A tyrosine stands out from one helix of the target, a group 1 truncated hemoglobin from Actinoplanes, amid a surface of small and aliphatic residues. The binder is a nanobody, numbered sequentially along its chain.

Target: MDGSFFARVGGQPAVTVAVDALYRAILGDERLAAYFEGLDLPSLKEHMVALLSQVLGGPAEYTGRDLRGAHFGLGIIPEHYDLVGAYLIGVLAGLGADNEVLTAVRGILAQSAADVVE

Starting design: QVQLQESGGGLVQTGGSLRLSCKASGRTSSIALVAWSRQAPGKQREFVASIFWDDGETYYSGSVKGRFTVSRDNAKETVYLQMNDLKPEDSAVYYCAAVGPGGEALSADDFVYWGRGTQVTVSS

Predicted complex (target, then binder):
Amino acid sequence: MDGSFFARVGGQPAVTVAVDALYRAILGDERLAAYFEGLDLPSLKEHMVALLSQVLGGPAEYTGRDLRGAHFGLGIIPEHYDLVGAYLIGVLAGLGADNEVLTAVRGILAQSAADVVE
Amino acid sequence: QVQLQESGGGLVQTGGSLRLSCKASGRTSSIALVAWSRQAPGKQREFVASIFWDDGETYYSGSVKGRFTVSRDNAKETVYLQMNDLKPEDSAVYYCAAVGPGGEALSADDFVYWGRGTQVTVSS
């Protein structure tokens, strides 16, 4: 309830910061930046804010439908998926997320890999 | 590769003010974001405020919005947290963290750097 990770990290403003920082890291990494050429970055950020907010509000059944559709055809390899995951974990840690939050996010990243990696 | 040192903590009365500093050194050009968090005894660490290194965009938790201001001095490579109208519930150890682009980061230890913390105590 009041102890949700979403509330504890500062709600939607904090999640917005996290997503902005994540994309700055991704776009500054030459291994990853090419995946995002020509894409609508504001729309991708809005999607990620919504997804991360859901994850941080507590465990909920996650569907891969939107995730798969958003990533189909990009050719994302497992190493690059893992790198983006590491950036996300690092950003959340820097914002004060504790190990319980980070473990939950790692689990969701692992479950979602099949919808993203080709 | 980035080292952070917080300073400015101390004892202050309710309603008082303090200004914390987070001095960055090392490869500071790799910093994207500096965030303040705090942890009181027996409580979870919580986000306080953040500022992007390049454009100065700021974010605040609801509990401090309107009372705290985060800012940056590029020439001194220092981030400040101005804390006004302090309350006993603001008592905590305050930490700054630097979040960088990472380059070849494979873990949080290669991407996030922490200061050692500075104690703020607000007395009734």
């Amino acid at each position: 309830m009041d102890g949700s990770f979403f509330a504890r990290v500062g709600g939607q403003p904090a999640v917005t910061v996290a997503v902005d920082a994540l994309y700055r890291a991704i776009l500054g990494d030459e291994r990853l930046a090419a995946y995002f050429e020509g894409l609508d970055l504001p729309s991708l950020k809005e999607h990620m804010v919504a997804l991360l907010s859901q994850v941080l509000g507590g465990p909920a059944e996650y569907t891969g439908r939107d995730l798969r559709g958003a990533h189909f055809g990009l050719g994302i390899i497992p190493e690059h998926y893992d790198l983006v995951g590491a950036y996300l974990i690092g950003v959340l840690a820097g914002l004060g997320a504790d190990n319980e939050v980070l473990t939950a996010v790692r689990g969701i990243l692992a479950q979602s890999a099949a919808d993203v990696v080709e | 590769q980035v080292q952070l040192q917080e300073s400015g903590g101390g004892l202050v009365q309710t309603g008082g003010s303090l200004r914390l500093s987070c001095k960055a050194s090392g490869r500071t050009s790799s910093i994207a974001l500096v965030a303040w968090s705090r942890q009181a005894p027996g409580k979870q660490r919580e986000f306080v405020a953040s500022i992007f290194w390049d454009d100065g965009e700021t974010y605040y938790s609801g509990s401090v919005k309107g009372r705290f201001t985060v800012s940056r001095d590029n020439a001194k490579e220092t981030v400040y947290l101005q804390m006004n109208d302090l309350k006993p519930e603001d008592s905590a150890v305050y930490y700054c963290a630097a979040v960088g682009p990472g380059g070849e980061a494979l873990s949080a230890d290669d991407f996030v750097y922490w200061g050692r913390g500075t104690q703020v105590t607000v007395s009734s």

All structures and binding effects here come from computation rather than measurement.

The nanobody's CDR3 and framework cover the target helix running through Tyr87, Gly90, Val91 and Gly94, while CDR2 faces another helix bearing Val17, Asp20 and Arg24. Each variant is made from the working design, the best so far, and compared with it.

## Variant 1: G100L + G102A

In the binder's CDR3, Gly100 grazes target Ala25 and Gly102 grazes Tyr87. Is it true that G100L + G102A would leave binding unaffected?

Prediction: No, binding would drop. The model cannot place this variant reliably. Leucine may crowd the interface or restrict the loop's backbone, but the changes are not separated, so neither can be blamed alone.

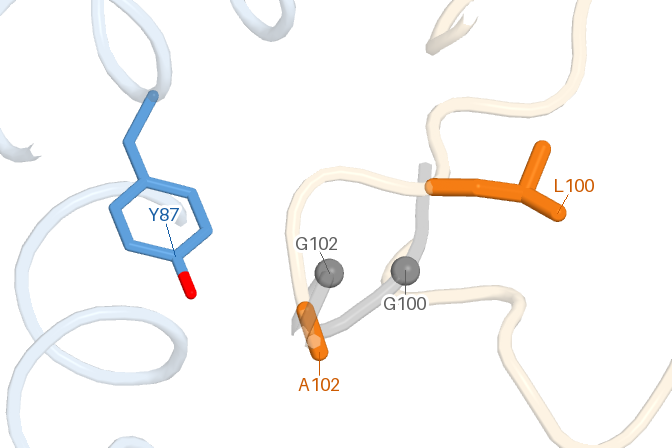
G100L + G102A near target Tyr87, with old side chains in gray, new ones in orange and target residues in blue. Dashes in these pictures mark polar contacts in a single prediction; the text follows the consensus of the predictions, so the two can differ.

## Variant 2: A35D + Y59F

Binder Ala35, in CDR1, lightly contacts target Gly94 and Leu95. Tyr59, in CDR2, rests on Val17 and hydrogen-bonds to Asp20. Is A35D + Y59F worse at binding than the working design?

Prediction: Yes, far worse, with no dependable pose. Aspartate brings charge to a nonpolar patch, and phenylalanine lacks the hydroxyl for bonding to Asp20. Either could be costly.

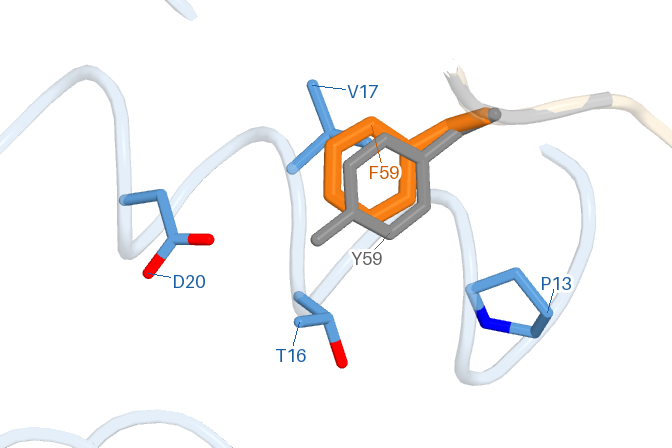
Y59F, laid onto the earlier pose, with target Pro13, Thr16, Val17 and Asp20.

## Variant 3: G103L

The backbone of binder Gly103, in CDR3, hydrogen-bonds to target Arg31 and Tyr87. Does G103L do anything to binding at all?

Prediction: Yes, it weakens it. Leu103 keeps the Arg31 bond but loses the one to Tyr87. Binder Gly102 gains a backbone bond to Arg31 and Phe111 reaches Leu83, while Phe47 leaves Ala14. The loop may need glycine's flexibility here.

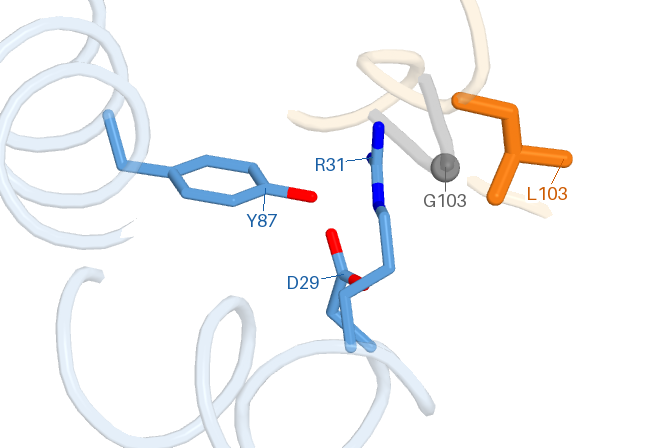
G103L with target Asp29, Arg31 and Tyr87.

## Variant 4: V112Q

Binder Val112, late in CDR3, sits against target Gly90. Is it true that V112Q would leave binding unaffected?

Prediction: No, binding would drop sharply, and the placement becomes uncertain. Glycine leaves a flat spot on a helix that a compact nonpolar side chain can cover. The longer, polar glutamine probably suits it poorly.

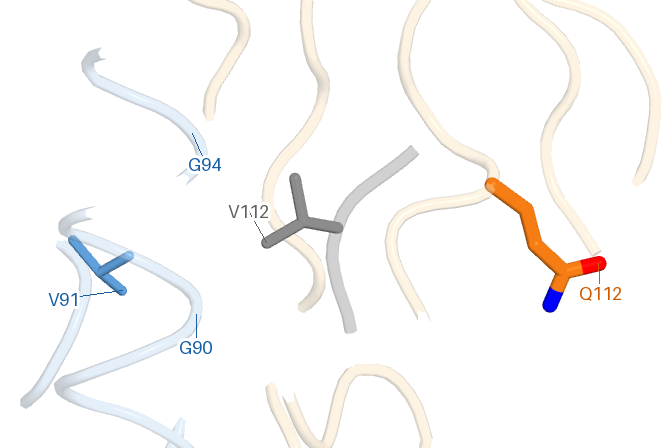
V112Q, laid onto the earlier pose, with target Gly90, Val91 and Gly94.

## Variant 5: A32L

Binder Ala32, in CDR1, has no consistent contact with the target. Is A32L worse at binding than the working design?

Prediction: No, it's better. Leu32 reaches target Ala25, and binder Ala108 picks up contact with Ile89. The longer side chain likely covers nonpolar surface that alanine cannot reach. A32L joins the working design.

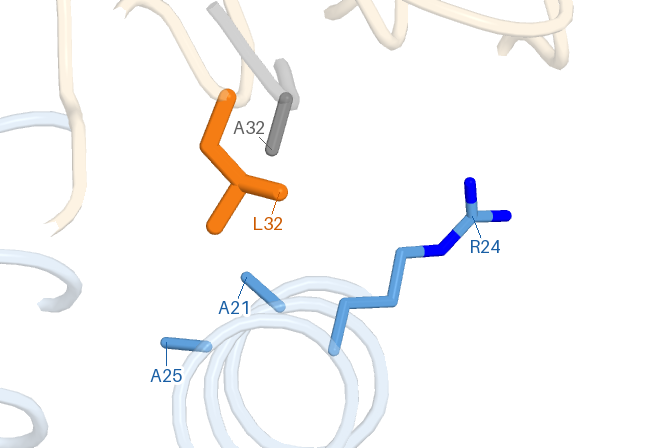
A32L with target Ala21, Arg24 and Ala25.

## Variant 6: P101K + G102A

In the working design's CDR3, Pro101 leans on target Tyr87, and Gly102 has no stable contact. Does P101K + G102A do anything to binding at all?

Prediction: Yes, it strengthens it. Lys101 only skims Gly28, Asp29 and Tyr87, but Ala102 nestles against Tyr87 and forms backbone hydrogen bonds to it and Arg31. Binder Ala108 loses Ile89.

The loop seems to settle differently, though neither change can take sole credit. G102A also appears in variant 1, so its surroundings probably matter. Both changes are carried forward.

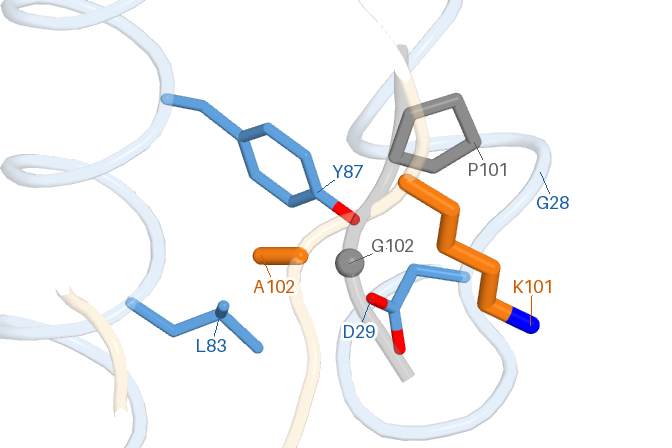
P101K + G102A with target Gly28, Asp29, Leu83 and Tyr87.

## Variant 7: G103R

Binder Gly103 now only brushes target Arg31. Is it true that G103R would leave binding unaffected?

Prediction: No, binding would drop. Arg103 also only brushes Arg31, and binder Ala108 regains Ile89. The contacts do not explain the loss. Like charges may repel, but uncharged leucine also fares worse here, which points toward a backbone preference for glycine.

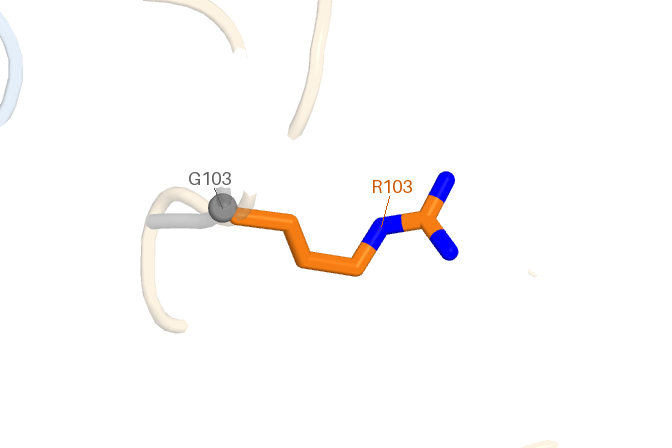
G103R, with no target residue close enough to be drawn.

## Variant 8: A102S

Binder Ala102 lies against target Tyr87, with backbone bonds to Tyr87 and Arg31. Is A102S worse at binding than the working design?

Prediction: Yes, worse. Ser102 keeps only faint contact with those residues, and binder Leu106 comes off Leu83. A plain methyl group probably suits the tyrosine ring better than a hydroxyl that needs a polar partner.

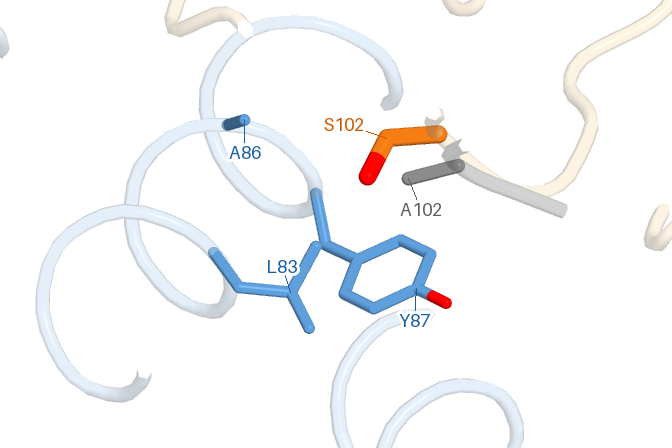
A102S with target Leu83, Ala86 and Tyr87.

## Variant 9: A102D

The working design keeps Ala102, bonded to target Arg31 and Tyr87. Does A102D do anything to binding at all?

Prediction: Yes, it weakens it. Asp102 forms no salt bridge with Arg31 and scarcely meets Tyr87. Binder Leu32 loses Ala25 and Phe111 loses Gly90, although Ala108 gains Ile89. As with serine, polarity beside the ring appears to unseat the loop.

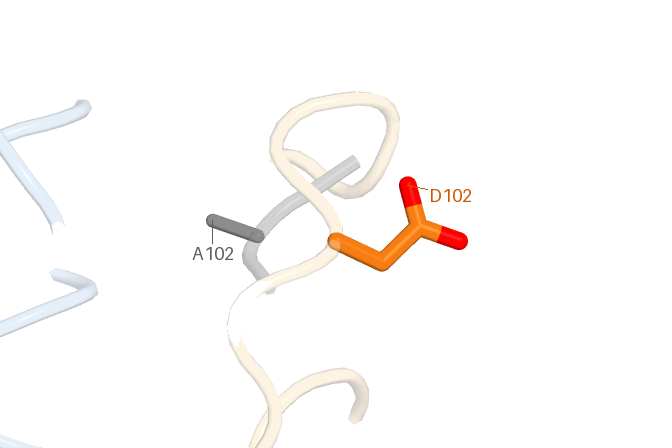
A102D, with the old binder laid onto the new pose and no target residue close enough to be drawn.

## Variant 10: L32D + Y59W

Binder Leu32 now covers target Ala21, Arg24 and Ala25, while Tyr59 contacts Val17 and hydrogen-bonds to Asp20. Is it true that L32D + Y59W would leave binding unaffected?

Prediction: No, binding would drop. Asp32 retains only glancing contacts, with no salt bridge to Arg24. Trp59 lies against Thr16 and Val17 but lacks the Asp20 bond. Lost nonpolar cover and the lost bond could each contribute.

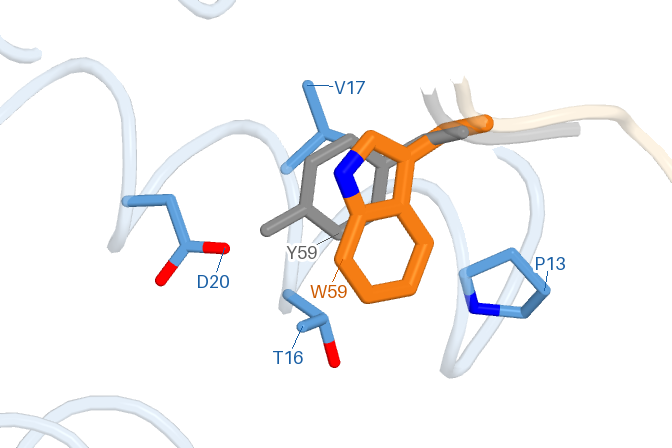
Y59W with target Pro13, Thr16, Val17 and Asp20.

## Variant 11: D54V

Binder Asp54, in CDR2, forms a salt bridge with target Arg24. Is D54V worse at binding than the working design?

Prediction: No, they're comparable. Val54 makes no lasting contact, so this bridge seems dispensable, perhaps because neighboring binder Asp55 and Glu57 can also pair with Arg24. The working design keeps Asp54.

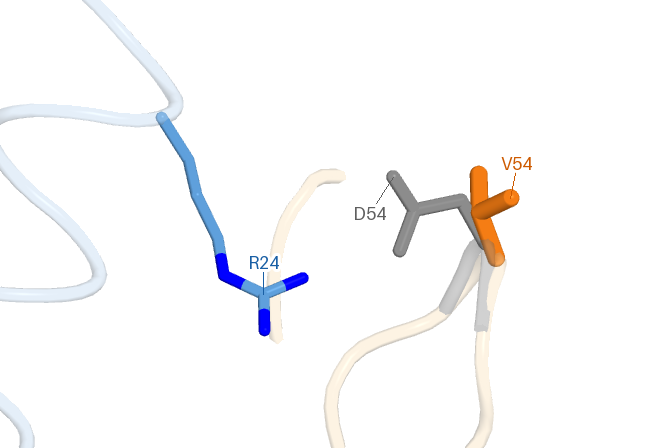
D54V with target Arg24.

## Variant 12: F52W + A102W

Binder Phe52, in CDR2, spans target Asp20, Ala21 and Arg24. Ala102 holds Tyr87 and bonds to Arg31. Does F52W + A102W do anything to binding at all?

Prediction: Yes, it weakens it greatly, and no convincing pose emerges. Both positions already fit closely, so tryptophan may be too bulky at either or both.

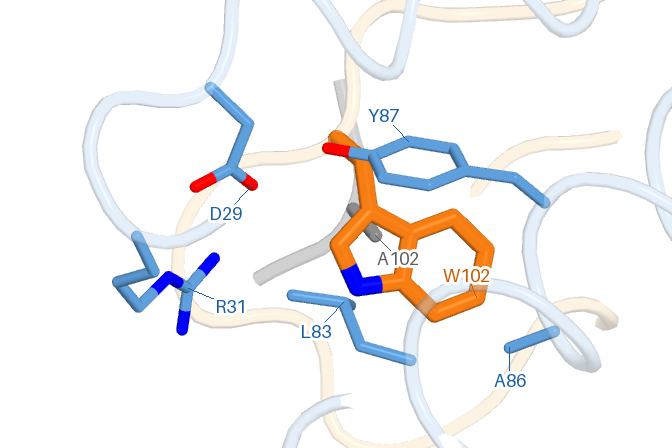
A102W with target Asp29, Arg31, Leu83, Ala86 and Tyr87.

## Variant 13: G103F

Binder Gly103 makes only marginal contact with target Arg31. Is it true that G103F would leave binding unaffected?

Prediction: No, binding would drop. Phe103 skirts Gly28, Arg31 and Tyr87 without settling against them, and binder Leu106 loses Leu83. An aromatic ring apparently offers too little to offset losing glycine's backbone freedom.

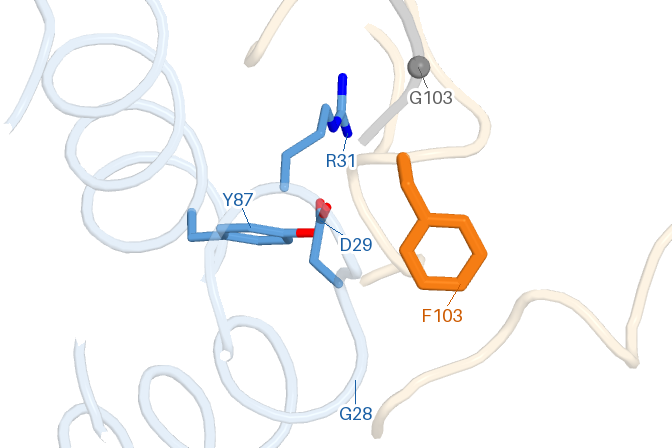
G103F with target Gly28, Asp29, Arg31 and Tyr87.

## Variant 14: V99I + G103D

In CDR3, binder Val99 presses against target Val91, and Gly103 grazes Arg31. Is V99I + G103D worse at binding than the working design?

Prediction: Yes, worse. Ile99 touches Gly94 as well as Val91, while Asp103 forms no salt bridge with Arg31. Binder Ala108 gains Ile89 and Phe111 loses Gly90. The result fits the other replacements of Gly103, but isoleucine's share is unknown.

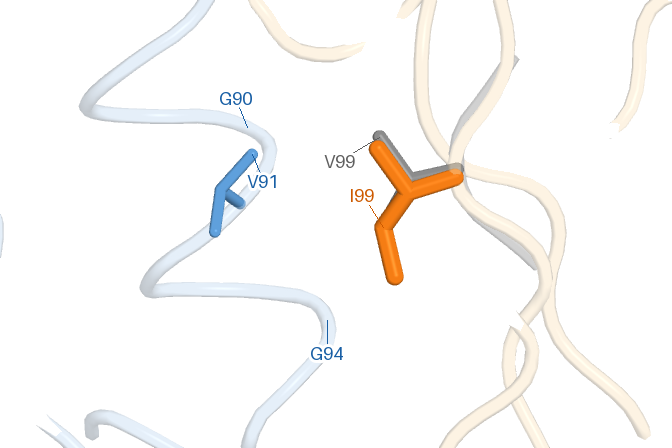
V99I with target Gly90, Val91 and Gly94.

## Variant 15: V99L

Binder Val99 remains in contact with target Val91. Does V99L do anything to binding at all?

Prediction: Yes, it weakens it. Leu99 reaches Gly90 as well as Val91, but binder Leu32 loses Ala21 and Ala35 loses Leu95. The larger side chain may nudge CDR1 away, so added contact at one position can cost contact elsewhere.

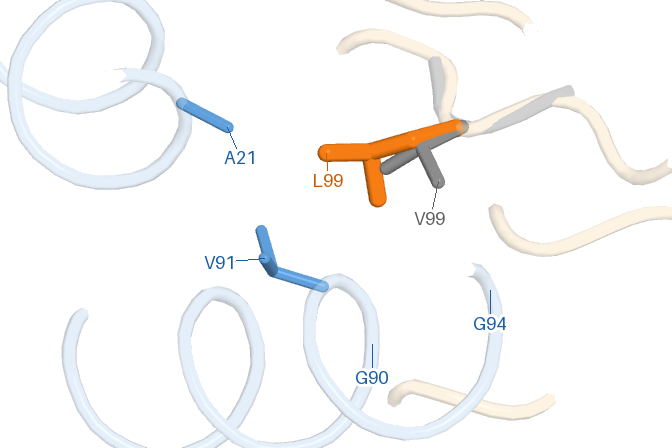
V99L with target Ala21, Gly90, Val91 and Gly94.

## What this target wants

The best design overall is variant 6, carrying A32L + P101K + G102A. It is predicted to bind far better than the starting design, with moderate confidence in the modelled interface.

Final design: QVQLQESGGGLVQTGGSLRLSCKASGRTSSILLVAWSRQAPGKQREFVASIFWDDGETYYSGSVKGRFTVSRDNAKETVYLQMNDLKPEDSAVYYCAAVGKAGEALSADDFVYWGRGTQVTVSS

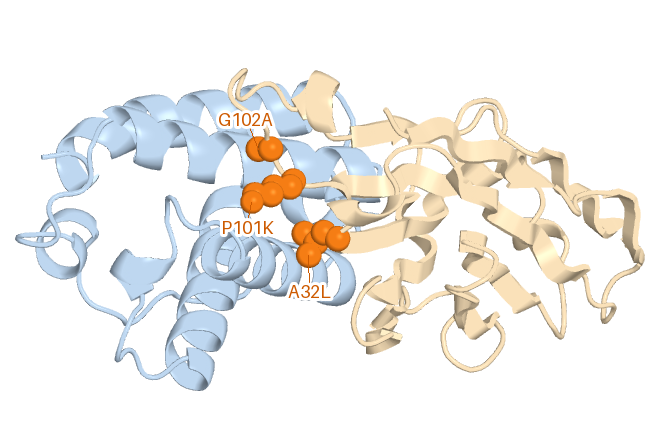
The final complex, with the target pale blue, the binder pale orange and the side chains that differ from the start as orange spheres.

Around target Tyr87 and Arg31, the predictions favor a small nonpolar residue that lets the backbone make the hydrogen bonds: binder Ala102, accompanied by Lys101 and followed by glycine at 103.

Along the target helix from Ala86 to Leu95, they favor closely fitted nonpolar side chains, notably binder Val99 against Val91 and Val112 against Gly90. Binder Phe111, Trp114, Phe47 and Ala97 extend this cover in the model, though they are never varied.

On the other helix, they favor binder Leu32 over target Ala21, Arg24 and Ala25. Phe52 beside it and Tyr59, bonded to Asp20, look worth keeping, but the evidence comes only from paired changes. Acidic CDR2 residues complement Arg24, although Asp54 alone appears optional.

The predictions argue against polar side chains at binder positions 102 and 112, extra bulk at 99, and replacing Gly103. They also discourage adding aspartate merely because a target arginine is near, since at 32, 102 and 103 it yields no modelled salt bridge.